# A helical minibinder against an MmcB-related protein

The target, a DNA repair protein MmcB-related protein from Maricaulis: MEHAGLMDLTDVASASNPDIDDAQALMRGAARLLWQMGFSAIPEFILPDGRRADLMAIGRKGEMTIVEIKSGIADFRADNKWENYQGYCERIYFAVSQRFPHELIPEHAGLIVADGFGGAVVRESPVLALAPARRKALTLRFARAAADRLMRVDEGPTPSL

The starting binder, 90 residues long: MSRRARRRRRRMILLVRGFYIYFQYHAKERGSDLFDDVDAFTLDDFIRLLEESLRDPEYQSADPRQQRELLRFLREGGFTEEEFQAVIRR

This is the structural model for those sequences.
């Protein structure tokens, strides 16, 4: 029974459920990259149309970036079309591991290669149009989501980072 | 070492890992075998790649300021060869 040890940083060289572990590692590495680039990011962000972005990030000037995590080919084939995010961000990236077949990622989207410790932008996203009123609404939505999550973390035993 | 210096050093570690991943990706696209023998890849090789990528329009660097900052840090002896190898082998 794996009880309290599942949050540890166990070496993932052994195969147990690699797609799930890879996705969590990719999420962590992509988030660290975004932080390094000057963004603040929220995982599992609910867009106004009900879709869930894997990472939604806001830059220092309010620029909105979406990052979608693709841990395997089956995950990619089951995904939503990236075009559905065009009204909700100025930049969009797919984040994949070094082992993912990168040619499957649409050339019109940006590409991040990551592992559990960090990552790199290897192809820049084009700048997409984002209506100023939409950006203002998304900024408010982001702020409320961040505040709500902070309150949940503060109910725990330790203050958040 | 101060807290500010430790934060800067951690940021440099992340930049090394990020550019290492970046160069591996582009070497693969270019058909280069530079990374096939990881034991032969050195800090000097990495510095050279950083310098070359700043001058190469085929490299789509997202932030050349970070690249120049890392290059300055490395040229000033910010990591030894042993430290560099530890960073890229994670």
């Amino acid at each position: 029974m794996e009880h309290a040890g599942l949050m540890d940083l166990t070496d993932v060289a052994s195969a147990s459920n690699p797609d799930i572990d890879d996705a969590q590692a990719l999420m962590r590495g992509a988030a660290r990259l975004l932080w390094q680039m000057g963004f603040s990011a929220i995982p599992e962000f609910i867009l106004p149309d009900g879709r869930r972005a894997d990472l939604m990030a806001i830059g220092r000037k309010g620029e909105m970036t979406i990052v979608e995590i693709k841990s395997g080919i089956a995950d990619f084939r089951a995904d939503n079309k990236w075009e559905n995010y065009q009204g909700y961000c100025e930049r969009i990236y797919f984040a994949v591991s070094q082992r993912f077949p990168h040619e499957l990622i649409p050339e019109h989207a940006g590409l991040i290669v990551a592992d559990g410790f960090g990552g790199a932008v290897v192809r820049e996203s084009p700048v997409l149009a984002l209506a100023p009123a939409r950006r203002k609404a998304l900024t408010l939505r982001f702020a409320r989501a961040a505040a709500d999550r902070l309150m949940r973390v503060d109910e725990g035993p330790t203050p958040s980072l | 070492m101060s807290r500010r210096a430790r934060r800067r050093r951690r940021r440099m570690i992340l930049l090394v890992r990020g550019f290492y991943i970046y160069f591996q990706y582009h070497a693969k696209e270019r058909g280069s075998d530079l990374f096939d023998d990881v034991d032969a890849f050195t800090l000097d090789d990495f510095i050279r790649l950083l310098e070359e990528s700043l001058r190469d329009p085929e490299y789509q660097s997202a932030d050349p300021r970070q690249q120049r900052e890392l290059l300055r840090f490395l040229r000033e002896g910010g990591f030894t060869e042993e430290e560099f190898q530890a960073v890229i082998r994670r």

The site joins a helical patch around target Q36 to strands carrying target L111, V113, D115, A120 and V122. The binder lays its first helix across it. Structures and outcomes alike are predictions, with no measured affinity behind them. Each step makes swaps in the running best binder, initially the starting design.

## The first helix against the strands

Step 1 swaps L to V at position 14 and I to Q at position 21. With these built in, the target is predicted to find the binder a looser partner. The variant has no reliable pose. Binder L14 only grazed the target, while I21 rested on target V113 and A120, a nonpolar spot that plausibly suits an amide poorly.

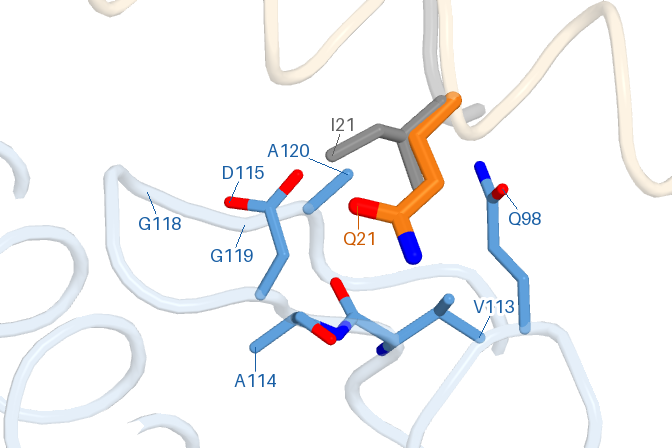
I to Q at position 21, overlaid on the earlier pose near target V113 and A120, with the old side chain gray, the new one orange and target residues blue. Here and below, any dashes link polar atoms that lie close in one sampled model; the text goes by what most predictions agree on, which may be fewer bonds.

Step 2 swaps I to T at position 21 and Q to E at position 60. The variant's modelled hold is weaker, and its placement is uncertain. Threonine keeps isoleucine's branching but offers less hydrocarbon to target V113 and A120. The new acid at 60, near target E124, could also contribute.

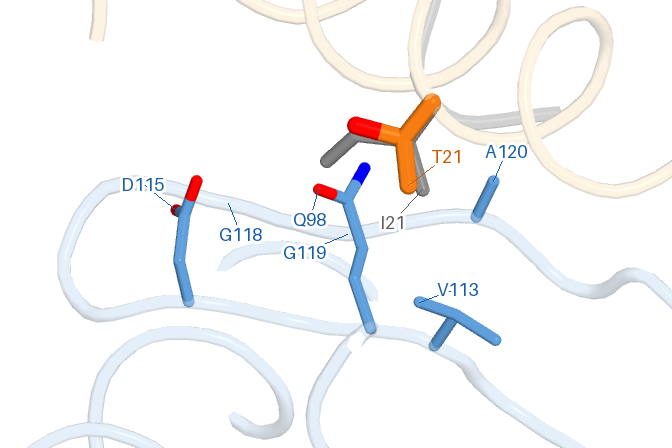
I to T at position 21, overlaid on the earlier pose near target V113 and A120.

Step 3 swaps L to H at position 15, Y to Q at 25, Q to L at 60 and A to G at 62. One would expect this variant to bind more weakly than the running best. No clear pose emerges. The swaps remove the leucine lying against target Q36 and the ring covering target H102, L111 and V122, and either loss might matter.

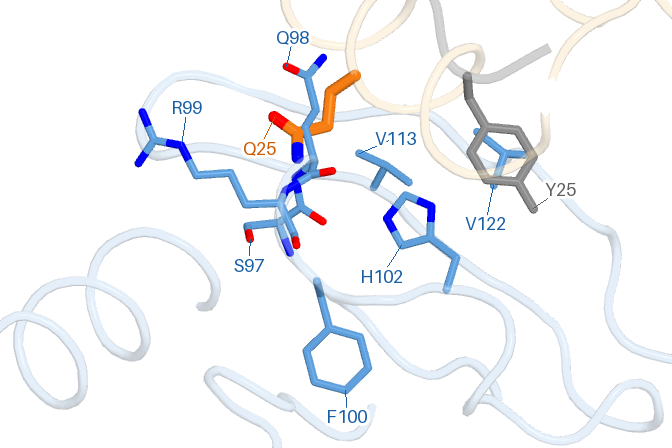
Y to Q at position 25, overlaid on the earlier pose near target H102, V113 and V122.

Step 4 swaps Q to L at position 24 and Y to I at position 25. The target is predicted to find a looser partner, again without a settled pose. Leucine cannot reproduce the hydrogen bond from binder Q24 to target Q98, and isoleucine lacks tyrosine's broad face. Their effects cannot be separated.

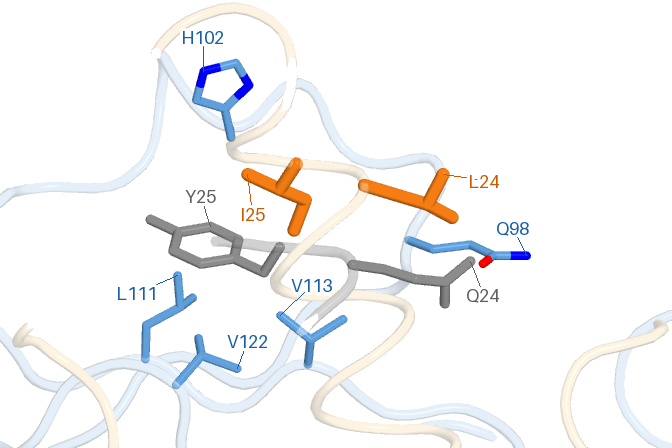
Y to I at position 25 and Q to L at 24, with target Q98, H102, L111 and V122.

## Around target Q36 and the G119 backbone

Step 5 swaps R to S at position 11 and L to R at position 14. The computed hold is about unchanged, and the running best stays. Position 11 makes no lasting contact either way, while binder R14 comes near the like-charged target R32. The pose shifts: binder L15 leaves target Q36, and binder H26 gains a hydrogen bond to the backbone of target V122. These changes may offset each other.

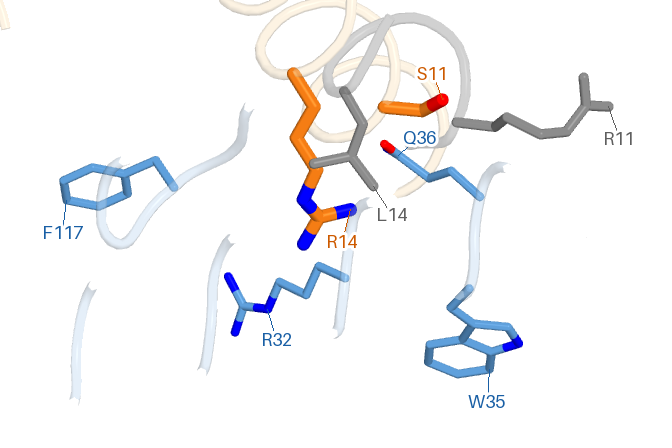
L to R at position 14 and R to S at 11, with target R32, W35, Q36 and F117.

Step 6 swaps G to S at position 18 and Y to F at position 22. One would expect tighter binding, and both swaps are carried forward. Glycine barely reached target G119 and A120, whereas serine hydrogen-bonds to target Q36 and the G119 backbone. Either ring at 22 lies on target V122. The small hydroxyl at 18 is the likelier source of the gain, though it is not tested alone.

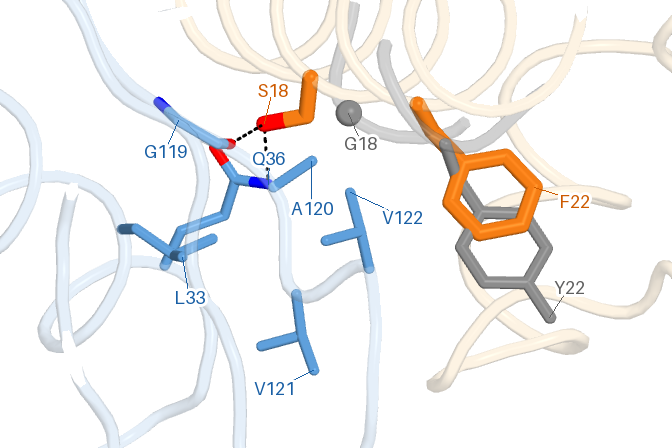
G to S at position 18 and Y to F at 22, with target Q36, G119 and V122.

Step 7 swaps R to K at position 10, L to V at 15, F to Q at 22 and E to D at 29. The predicted hold is weaker, with no dependable pose. Positions 10 and 29 had little or no contact. Suspicion therefore falls on shortening the side chain against target Q36 and replacing the ring on target V122 with an amide.

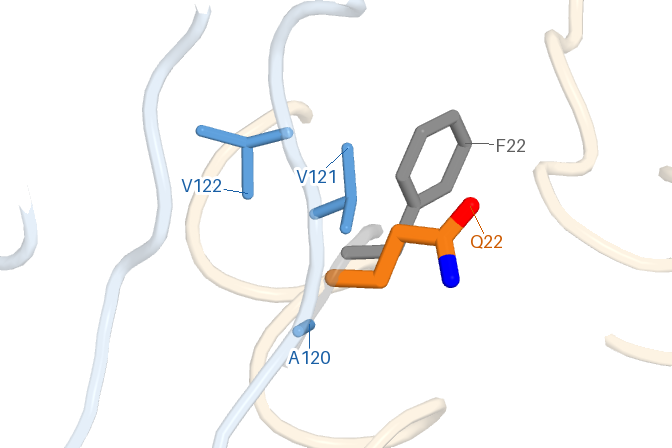
F to Q at position 22, with target A120, V121 and V122.

Step 8 swaps L to G at position 14. The target is predicted to find a tighter partner, and this variant becomes the running best. Leucine brushed target Q36 and F117, and glycine brushes only Q36. The gain belongs to this swap, but the contacts do not explain it.

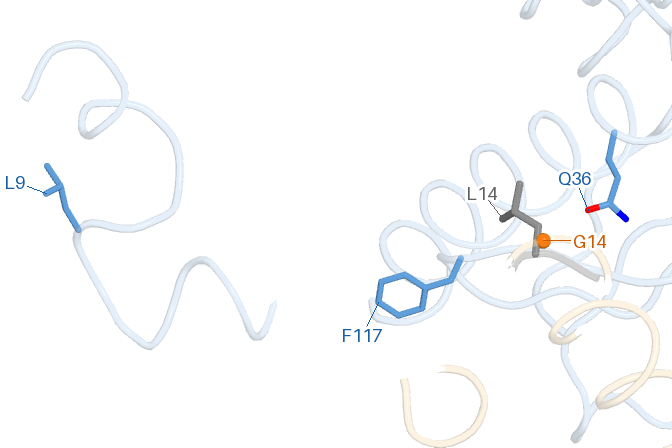
L to G at position 14, with target L9, Q36 and F117.

## The nonpolar face from target V113 to V122

Step 9 swaps I to F at position 21 and R to K at position 90. The modelled hold is far weaker, and no convincing pose remains. Binder R90 merely skimmed target F117, but I21 was fitted against target V113, G119 and A120. A rigid ring may be too bulky there, suggesting that shape matters as well as hydrophobicity.

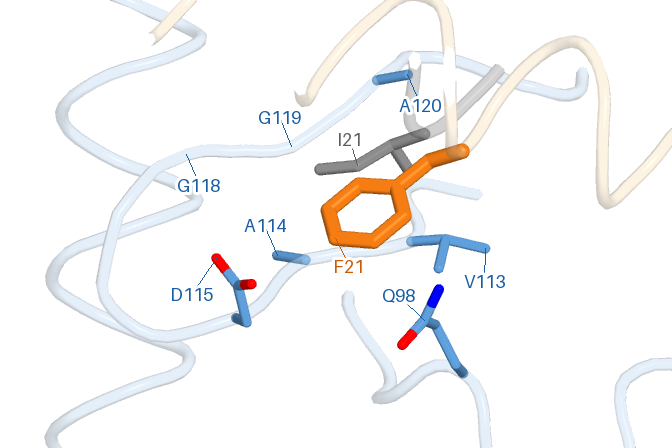
I to F at position 21, with target V113, G119 and A120.

Step 10 swaps F to Y at position 22 and Q to T at position 66. One would expect weaker binding than in the running best. The ring at 22 still meets target V122, but the shorter threonine loses glutamine's hydrogen bond to the backbone of target Q36. That loss is a plausible cause, although the restored tyrosine hydroxyl may also cost something.

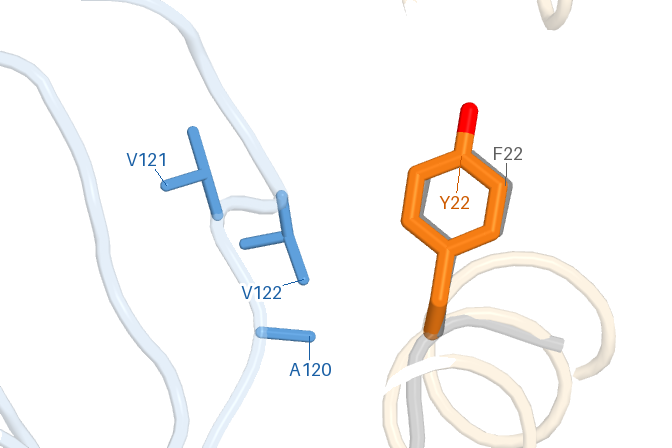
F to Y at position 22, with target A120, V121 and V122.

Step 11 swaps G to Q at position 14 and Y to F at position 25. The target is predicted to find a looser partner. Glutamine makes only glancing contacts with target R32, Q36, F117 and G118. Phenylalanine keeps tyrosine's packing on target H102, L111, V113 and V122. Giving up G14 may be the cost, given step 8, but the missing hydroxyl cannot be excluded.

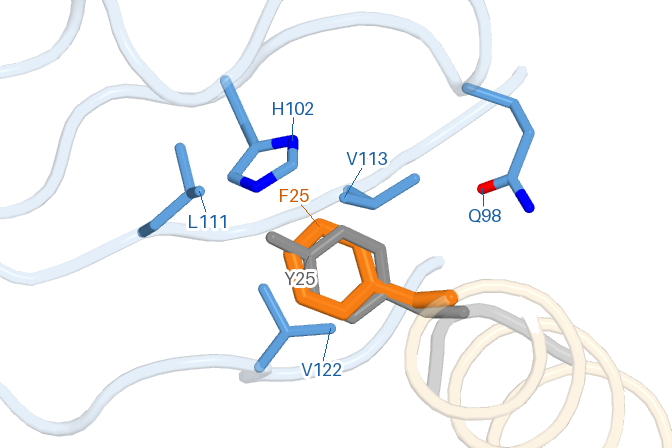
Y to F at position 25, with target H102, L111, V113 and V122.

Step 12 swaps H to F at position 26. The computed hold is essentially unchanged, so the swap is not kept. Phenylalanine settles on target V122, which histidine hardly touched, but binder R17 loses its packing on target F117. One contact seems to be traded for another.

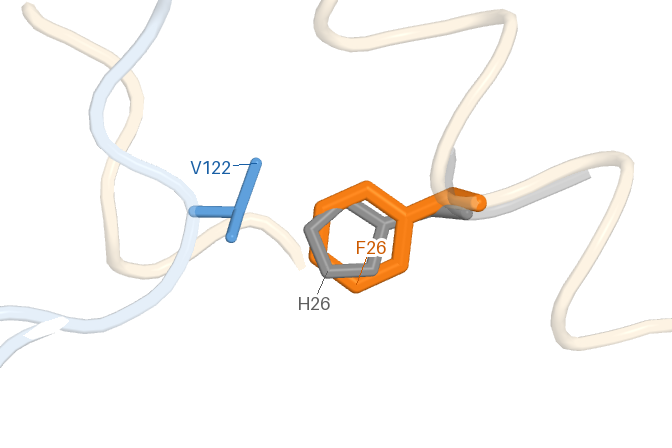
H to F at position 26, with target V122.

## The middle of the first helix

Step 13 swaps S to D at position 18. One would expect much weaker binding, and the variant cannot be placed reliably. Serine bonded to target Q36 and the G119 backbone. Aspartate is larger, normally cannot donate a hydrogen bond and is costly to bury, any of which could spoil this close fit.

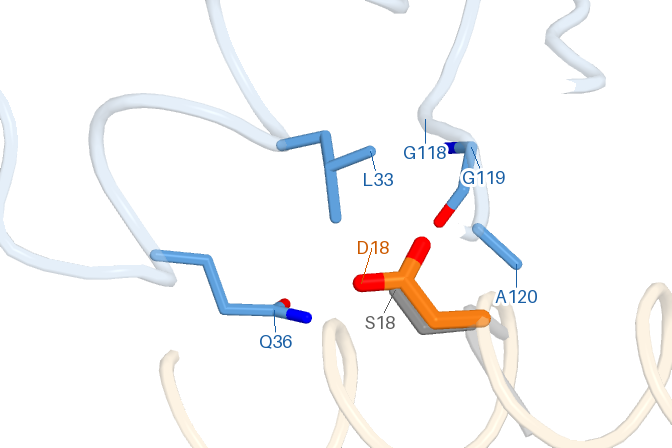
S to D at position 18, overlaid on the earlier pose near target L33, Q36 and G119.

Step 14 swaps G to T at position 14, R to W at 17, F to V at 22 and Y to G at 25. The target is predicted to find a far looser partner, with no trustworthy pose. Binder R17's salt bridge to target D115 goes, along with both rings lying on target V122. With so much altered, no single swap can be judged.

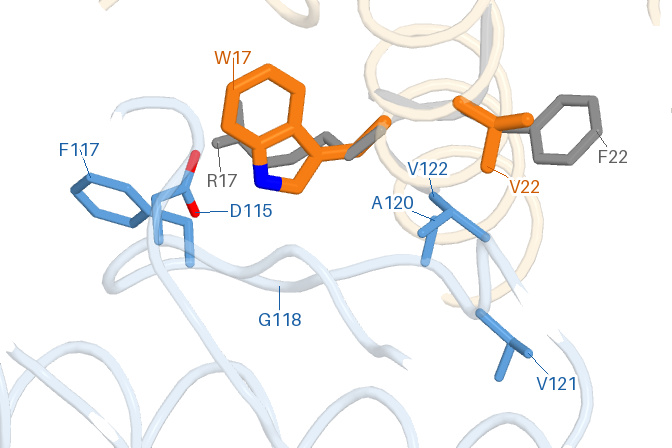
R to W at position 17 and F to V at 22, overlaid on the earlier pose near target D115, F117 and V122.

Step 15 swaps G to S at position 14, L to T at 15, S to Q at 18 and Y to V at 25. The modelled hold is far weaker, and the pose is unresolved. Binder L15 and S18 both engaged target Q36, and glutamine may be too long for serine's place. Valine also offers much less surface than Y25 did, so several losses probably combine.

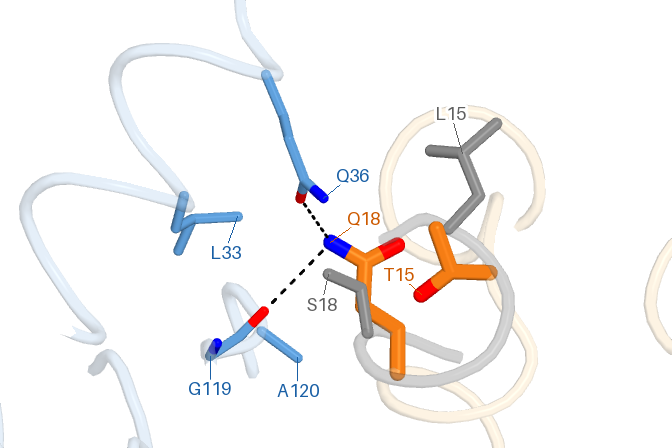
S to Q at position 18 and L to T at 15, with target L33, Q36 and G119.

## The binder loop beside target M37 and V121

Step 16 swaps H to F at position 26, A to V at 62, D to Q at 63 and P to G at 64. One would expect tighter binding, and all four swaps enter the running best. Binder F26 again covers target V122. Valine packs against target V121 and E124, which alanine scarcely reached, and Q63 finds target M37 where aspartate had no stable contact. Position 64 stays out of contact. Since F26 alone made little difference, the swaps in and beside the loop probably contribute, perhaps by extending the nonpolar contact surface.

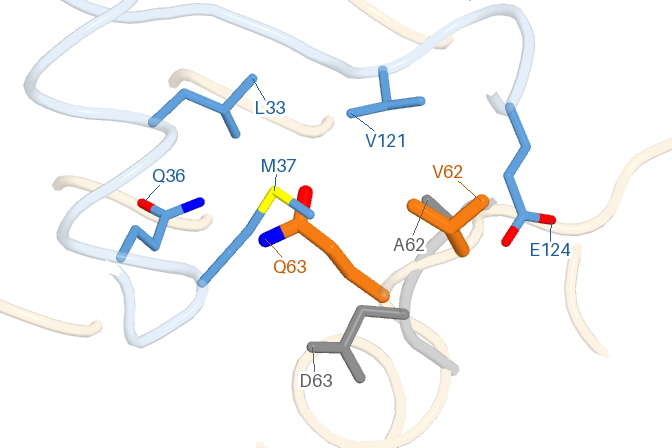
A to V at position 62 and D to Q at 63, with the old binder overlaid on the new pose near target M37, V121 and E124.

## The edge at target D115 and F117

Step 17 swaps R to A at position 17 and R to V at position 90. The target is predicted to find a similar partner, and neither swap is kept. Binder R17 by now only grazes target F117, so there is no salt bridge to lose. Alanine packs on that ring, as does either residue at 90. Binder G14 gains a backbone hydrogen bond to target Q36, and I21 moves from target G119 and A120 to A114 and D115, apparently with little net effect.

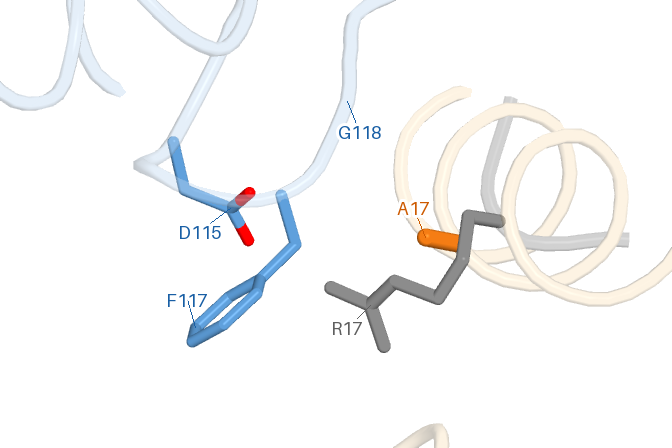
R to A at position 17, with target D115, F117 and G118.

Step 18 swaps R to W at position 17 and R to E at position 65. The predicted hold is stronger, and both swaps are kept. Tryptophan hydrogen-bonds to target D115 and lies against D115, F117 and G118, its indole offering both an NH donor and a broad face. Position 65 has no persistent contact before or after, so W17 is the likelier cause, though a charge effect remains possible. The same tryptophan in step 14 may have been masked by its companion swaps.

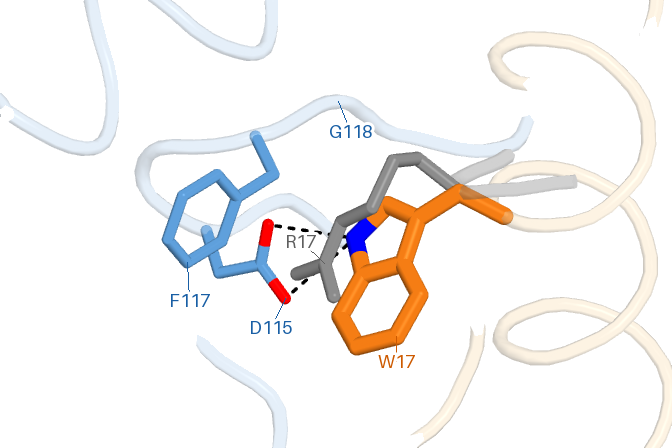
R to W at position 17, with target D115, F117 and G118.

## What this target wants from a binder

The step 18 design is the overall best, predicted to bind far better than the start and with a confidently modelled interface. It carries G14, W17, S18, F22, F26, V62, Q63, G64 and E65.

Its sequence is: MSRRARRRRRRMIGLVWSFYIFFQYFAKERGSDLFDDVDAFTLDDFIRLLEESLRDPEYQSVQGEQQRELLRFLREGGFTEEEFQAVIRR

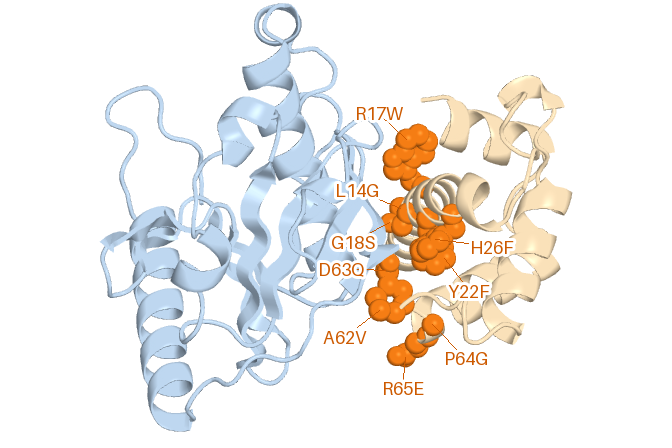
The final complex, with the target pale blue, the binder pale orange and side chains that differ from the start as orange spheres.

The predictions favor a first helix with isoleucine at 21 against target V113, G119 and A120, and aromatic rings at 22 and 25 toward target V122. Polar contacts frame this core: serine at 18 for target Q36 and the G119 backbone, glutamine at 24 for target Q98, and tryptophan at 17 for target D115 and F117. Leucine at 15 lies along target Q36, with glycine preferred at 14. Binder V62 and Q63 extend the interface to target V121 and M37, while F26 adds packing without a clear benefit of its own.

The clearest thing to avoid is aspartate at 18. From combined swaps, and so less certainly, the predictions also disfavor polar or aromatic residues at 21, loss of the rings at 22 and 25, and replacement of L15.